Scientist: How does a nanobody hold a site that is partly a proline-rich loop and partly an exposed strand? It has to cover nonpolar side chains while finding partners for polar backbone groups. The target is a DUF397 domain-containing protein from Actinomycetes.

Target sequence: MPPSVPPTLGELSWRVARHCDAGNCVRVAPSGNMIVVGDSKNPEGPTLAYDRAEWKTFVEGIRQGDFDDL

Starting nanobody: QVQLQESGGGLVQTGGSLRLSCKASGRTSNIIAMAWSRQAPGKQREFVASIRVSDGSTYYSGSVKGRFTVSRDNAKETVYLQMNDLKPEDSAVYYCAAQTAVPLGGAYLLITYWGRGTQVTVSS

Predicted complex (target, then binder):
């Protein structure tokens, strides 16, 4: 059975961080009930899709500094 | 791995029609969508149309909406692009794409595979 994950083939509303320079950044876009994470350097390359709850948890962790030592 | 082979390109006069085909082979069970993009000389590849495997919903770029129709034959793993009312600006190499989704626990790995392309030339 084909997966029911929303596809990303098409015009997505990609975003990068405000201070992303030279197009070398993590980029993200919503697609249905998922958030798609990709690489602005490789726009036709593979991506990862997370549900919105996982995305929200990740963002909360960033805000709390959980990844600052990386 | 997914392999894609386009066919049906050619020379057609303005106002004419063509139908492109793309057959997917290999590990096709994870395909969640198929699409068409095109690239004219000196331009970036641009999205044309897509079809979602799960429910058959379609999406079109504004430049082709109303003129082009994407469809899929599930049994043959084939996607089609019916192009009507063709214009010189539609001249391009047309590429078929297939997107797969592989589950990775709570996330999905999305990979896009591309065909070799087929040339469409629309003359005045």

Colleague: The structures and affinity changes are all computed, not measured, so they may be mistaken. In the starting model, target residues P2 to G10 lie across the binder's CDRs and framework, while binder Y108 and L110 in CDR3 pair backbone to backbone with target A49 and T47. Numbering is sequential along each chain, and residues belong to the binder unless I call them the target's.

Scientist: What does Q99E+V102T, in CDR3, do?

Colleague: It is expected to enhance affinity, and this candidate becomes the parent for further substitutions. Q99 already hydrogen-bonds to the side chain and backbone of target T8. E99 keeps those bonds, adds one to the backbone of target L9 and rests against target P7. A carboxylate can accept hydrogen bonds at both oxygens, which may suit this loop. Position 102 makes no lasting contact either way, though its contribution isn't separated.

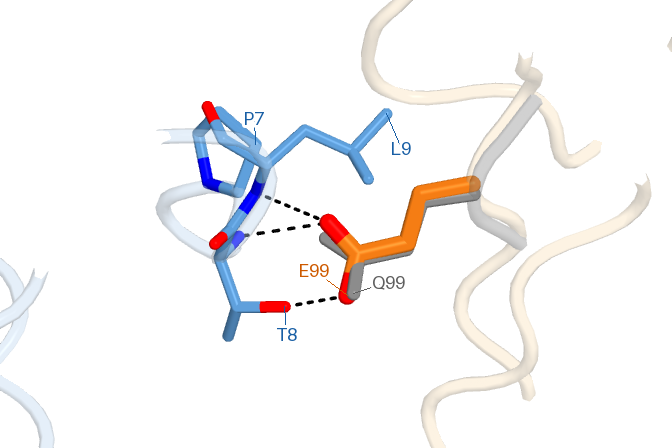
Q99E is shown beside target P7, T8 and L9, with the old side chain gray, the new one orange and target residues blue. Throughout, dashed lines are the polar contacts of just the one model drawn; the text counts only contacts that most of the models share.

Scientist: And S29N in CDR1 with Y108E+L109A in CDR3?

Colleague: Predicted affinity falls sharply, and no reliable bound arrangement emerges. In the parent, Y108 covers target V5 and M34, L109 lies against target L48, and S29 only grazes the target's first two residues. A charge and a methyl group probably replace those two large side chains poorly.

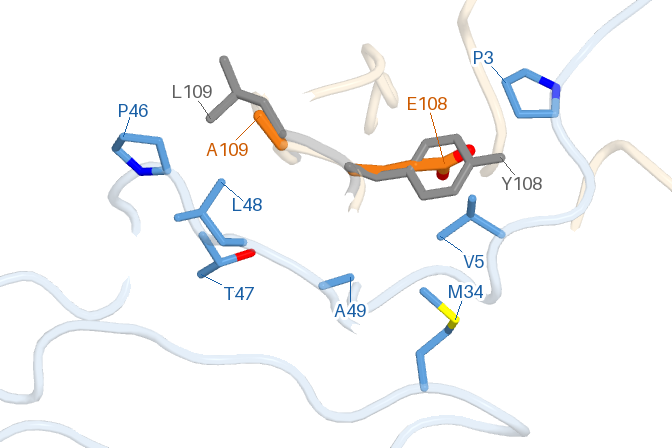
Y108E+L109A is overlaid on the parent's pose near target V5, M34, L48 and A49.

Scientist: How about A33H+L104S+L110I?

Colleague: That is expected to reduce affinity greatly. The parent's A33, in CDR1, sits against target P7, L104 brushes target L48, and L110 pairs with target T47 while touching target A49. Histidine might crowd the proline, or isoleucine fit the strand differently, but the candidate's placement is too uncertain to tell.

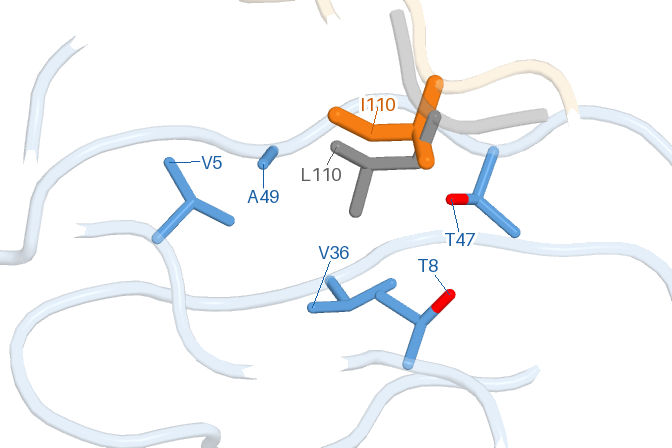
L110I is shown with target V36, T47 and A49.

Scientist: What happens with S29N+R52K+E99D, which preserves every charge?

Colleague: A large loss of affinity is predicted. D99 only skims target P6 and P7, without glutamate's hydrogen bonds, and K52 in CDR2 gives up arginine's contact with target P7. N29 has no stable partner. The binder shifts, separating I32 from target P3 and P7. Aspartate may be too short to reach the loop backbone.

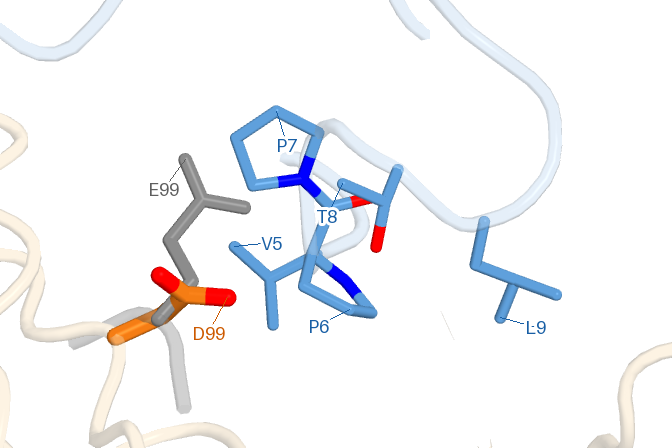
E99D appears beside target V5 through L9.

Scientist: What of A101P+L109I, both in CDR3?

Colleague: Expected affinity is much lower, with no dependable pose. In the parent, A101 touches target P3 and L109 touches target L48. Proline restricts the backbone and isoleucine branches close to it, so either could disturb the shape of CDR3.

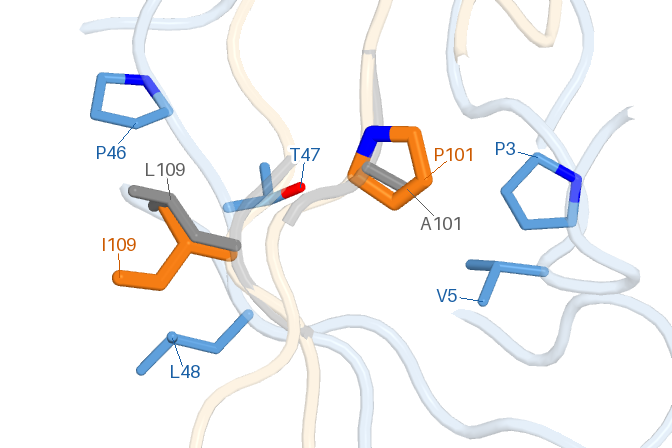
A101P+L109I is shown near target P3, V5 and L48.

Scientist: Suppose CDR3 takes G106N+Y108R.

Colleague: The pair is expected to reduce affinity. N106 gains a hydrogen bond to target E54, which glycine hardly reaches. R108 keeps the backbone pairing and the contact with target V5 but loses target M34, and S50 loses its bond to target L9. The new polar contact apparently cannot make up for these losses.

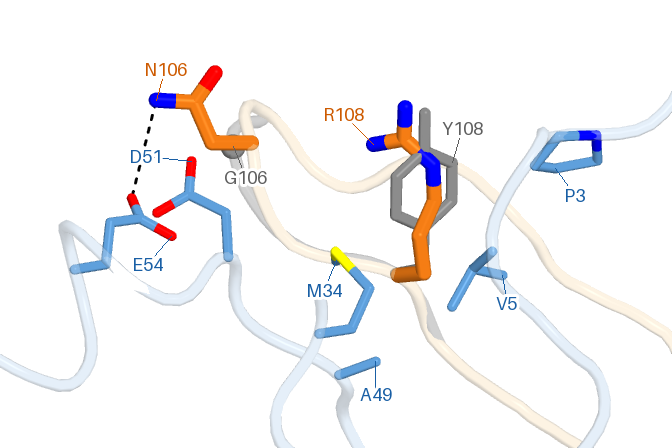
G106N+Y108R is drawn with target V5, M34, A49 and E54.

Scientist: And S29Y+L109Q?

Colleague: Modelled affinity drops steeply. Y29 grazes the start of the target as serine does, and Q109 still lies against target L48, so the contacts don't explain the drop. A polar amide may simply be a poorer neighbour for that leucine.

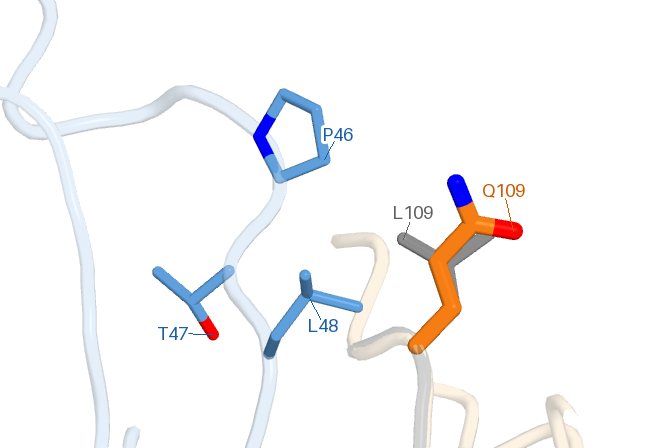
L109Q is shown beside target P46, T47 and L48.

Scientist: How does I32N+Y108S+I111H fare?

Colleague: It is expected to reduce affinity severely, and the binder cannot be placed with confidence. The parent's I32, in CDR1, spans target P3, V5 and P7, Y108 also covers target V5, and I111 just brushes target P46. Polar replacements at 32 and 108 plausibly strip the nonpolar cover from this loop.

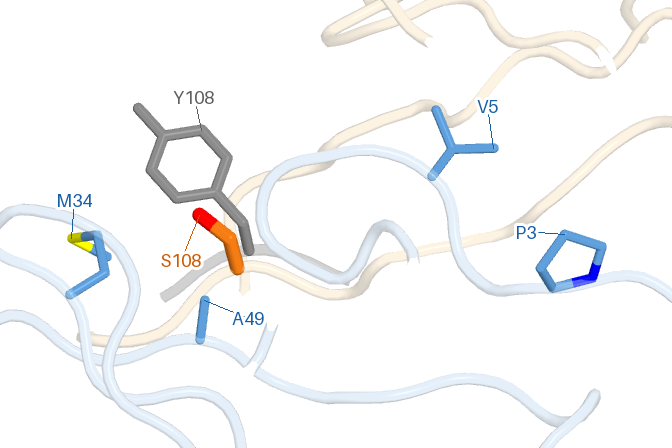
Y108S appears with target P3, V5, M34 and A49.

Scientist: What about M34E+S50G+I111V, one in each CDR?

Colleague: Together they are expected to enhance affinity, making this the new parent. G50 gives up serine's hydrogen bond to the backbone of target L9, but Y59 in CDR2 now bonds to that backbone and packs against the leucine. Removing the serine side chain may let the loop settle toward Y59. Binder positions 34 and 111 still only graze target L9 and P46, respectively, and no single substitution can be credited.

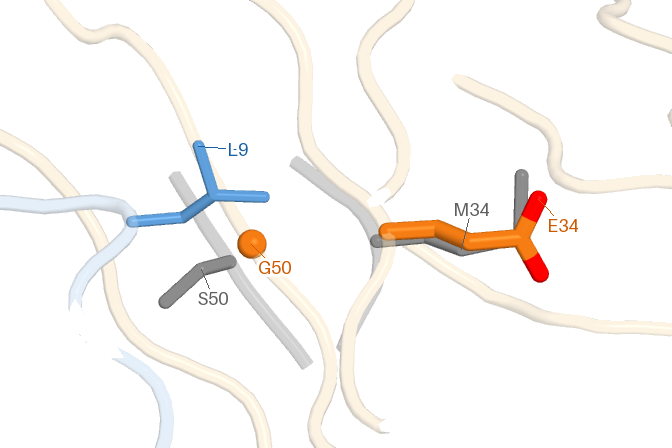
The binder's M34E+S50G is shown around target L9.

Scientist: From that parent, what does I32V+E99Q do?

Colleague: Predicted affinity goes down. The smaller V32 keeps target P3 but loses target V5 and P7. Q99 still bonds to target T8, but no longer to the backbone of target L9. Both changes seem to loosen the hold on the same loop, although Y59 picks up contact with target P7.

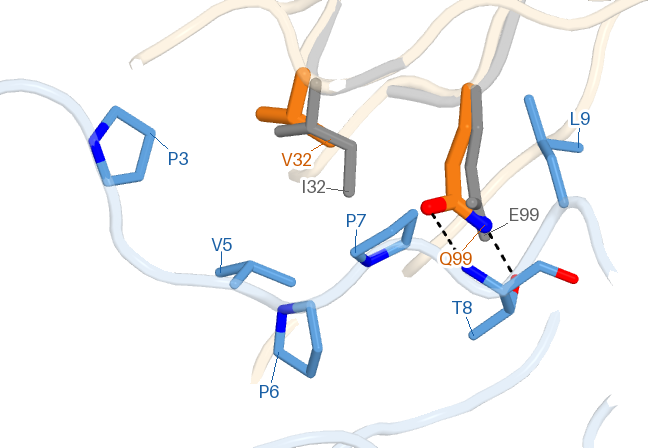
I32V+E99Q is drawn beside target P3 and V5 through L9.

Scientist: And A107Y+L109I+T112I, along CDR3?

Colleague: A large reduction in affinity is expected. Y107 adds target L48 to alanine's contact with target Y50, while positions 109 and 112 stay against target L48 and L9, respectively. These contacts don't account for the result, and they show that touching more of the target need not help.

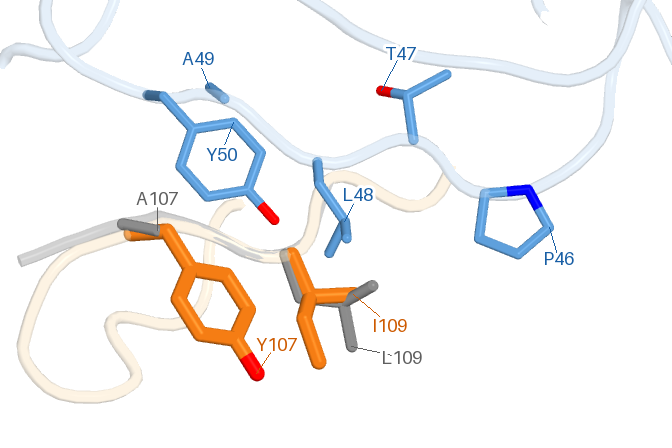
A107Y+L109I is shown along target P46 through Y50.

Scientist: What comes of Y59F+A101P+L109S?

Colleague: Binding is predicted to be far weaker, with no trustworthy pose. Phenylalanine lacks the hydroxyl that Y59 presumably offers the backbone of target L9. Proline constrains position 101, where the parent's alanine now meets target V5, and serine removes most of the side chain facing target L48. Any of these could matter.

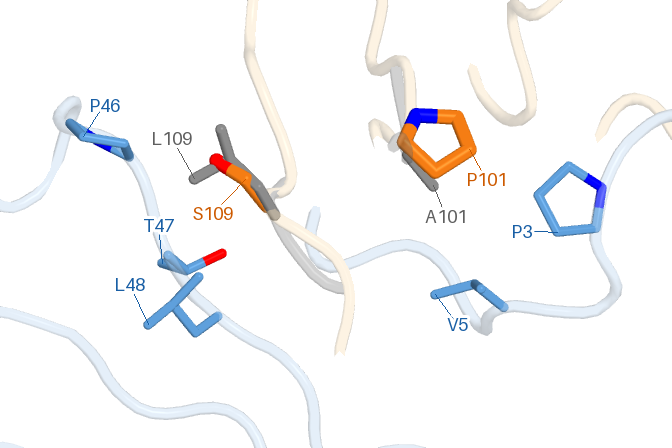
A101P+L109S appears near target P3, V5 and L48.

Scientist: How about I32M+E99A+A101R?

Colleague: This candidate is expected to reduce affinity greatly. A99 touches target L9 but makes none of glutamate's hydrogen bonds, and M32 and R101 both lose their hold on the loop around target V5. The binder shifts, and Y59 leaves target L9 too, suggesting that the loop contacts depend on one another.

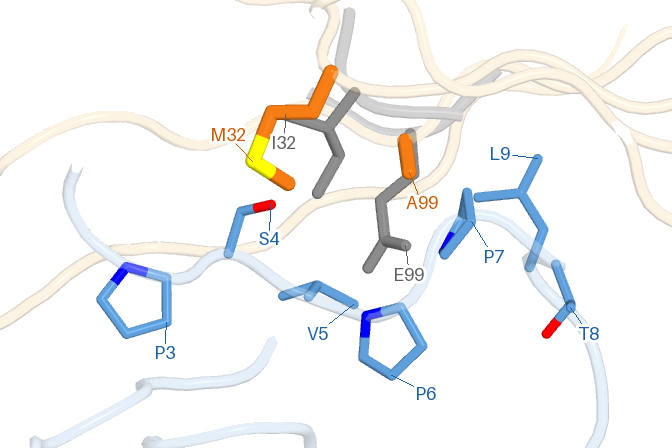
I32M+E99A is shown with target P3 through L9.

Scientist: What if CDR3 carries G106F+A107G?

Colleague: Lower affinity is expected. F106 rests on target Y50 and E54, where glycine makes little contact, but G107 loses alanine's packing against target Y50. The ring may not compensate for that methyl group, or the turn may prefer glycine at 106.

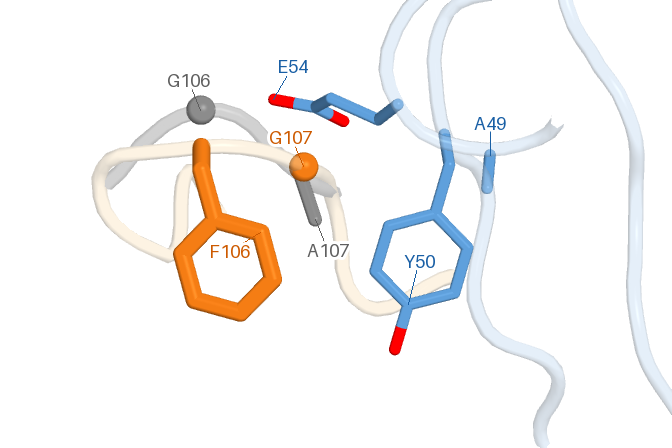
G106F+A107G is drawn beside target A49, Y50 and E54.

Scientist: And Y59F+Y108S+L110M?

Colleague: Computed affinity falls a long way. F59 loses the hydrogen bond to target L9 and most of that contact, while S108 no longer covers target P3, V5 and M34. M110 makes the same contacts as leucine. Both backbone pairings survive, so strand pairing alone appears insufficient.

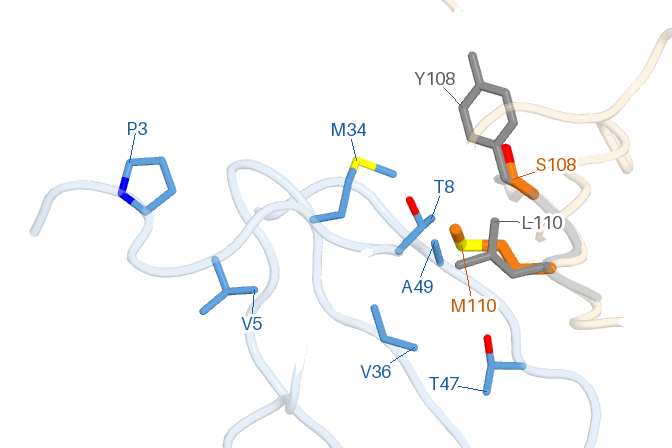
Y108S+L110M is shown with target P3, V5, M34, T47 and A49.

Scientist: What does R52Y+Y59P+L109I do?

Colleague: It is expected to reduce affinity sharply. Y52 keeps arginine's contact with target P7 and I109 stays on target L48, but P59 loses both the bond and the packing at target L9. That is the visible loss, though L109I recurs in much weaker predictions and may contribute.

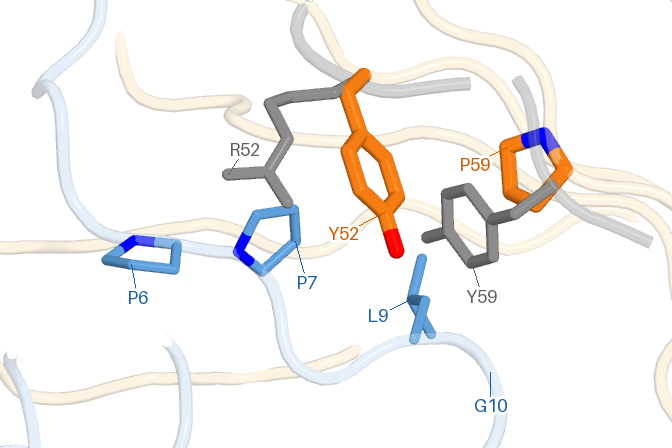
R52Y+Y59P appears beside target P6, P7, L9 and G10.

Scientist: What about two isoleucines in CDR3, E99I+A107I?

Colleague: They are expected to reduce affinity. I99 lies against target V5, P7, T8 and L9 without glutamate's hydrogen bonds, and I107 reaches target L48 as well as target Y50. The binder moves, taking A35 and F47 off target L9. Nonpolar contact seems not to position the loop as the hydrogen bonds do.

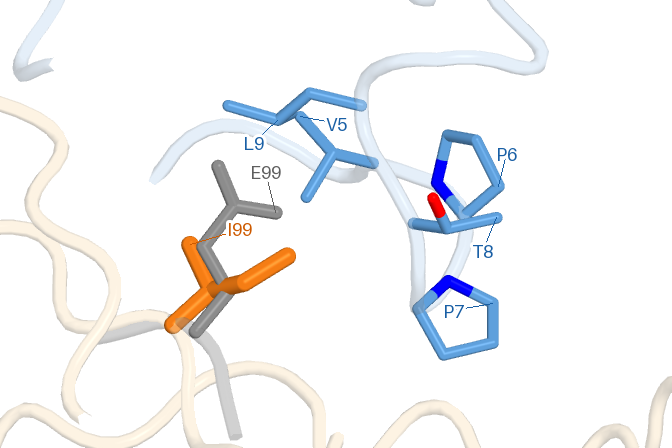
E99I is shown next to target V5 through L9.

Scientist: And N30D+Y108S?

Colleague: The predicted loss of affinity is large. Position 30, in CDR1, has no lasting target contact before or after. S108 keeps its backbone bond but loses target P3, V5 and M34, and the binder slips so that I32 and A33 meet target P6 instead of target P7. The missing ring is the likelier cause, although N30D cannot be excluded.

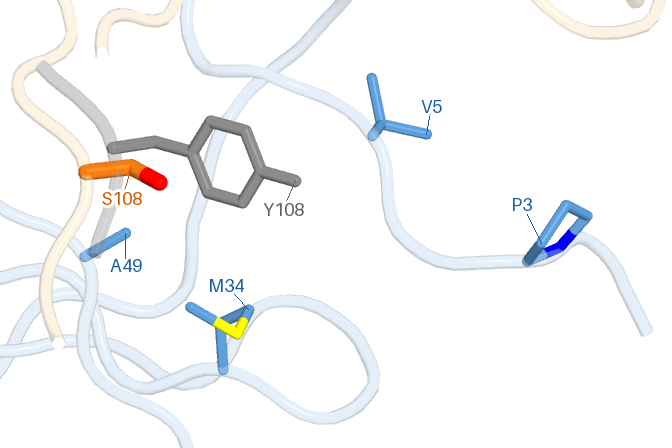
Y108S is drawn with target P3, V5, M34 and A49.

Scientist: Which design comes out best overall?

Colleague: The one carrying M34E+S50G+Q99E+V102T+I111V. These substitutions are expected to enhance affinity greatly over the start, and the interface is modelled with confidence.

Final sequence: QVQLQESGGGLVQTGGSLRLSCKASGRTSNIIAEAWSRQAPGKQREFVAGIRVSDGSTYYSGSVKGRFTVSRDNAKETVYLQMNDLKPEDSAVYYCAAETATPLGGAYLLVTYWGRGTQVTVSS

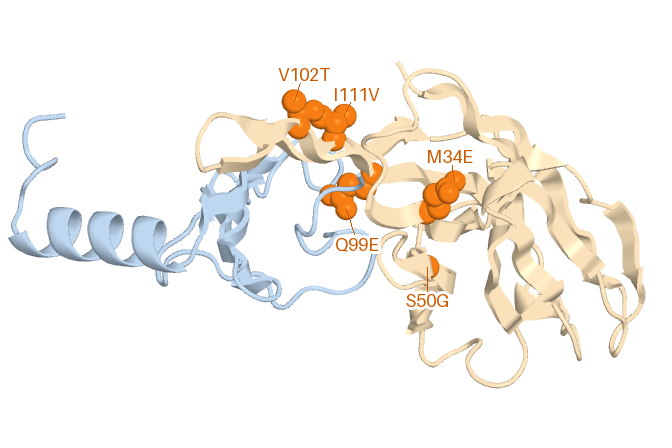
The whole final complex shows the target in pale blue and the binder in pale orange, with side chains that differ from the start as orange spheres.

Scientist: So what does this target want from a binder?

Colleague: The predictions favor holding its loop with both hydrogen bonds and nonpolar cover. That means glutamate at 99 for target T8 and L9, tyrosine at 59, in the presence of G50, for the backbone of target L9, and isoleucine at 32 across target P3, V5 and P7. A35, F47, A97 and T112 surround target L9, and framework R45 forms a salt bridge with target E44.

Along the strand, they favor backbone pairing through 108 and 110, with tyrosine at 108 bridging the target's loop and its M34, and leucine at 109 against target L48. They disfavor a shorter or uncharged side chain at 99, loss of the ring at 108, and replacement of I32, Y59 or L109. Added bulk at 33, 101, 106 or 107 also appears only in candidates predicted to be weaker. Because the substitutions come in groups, each of these preferences remains an inference.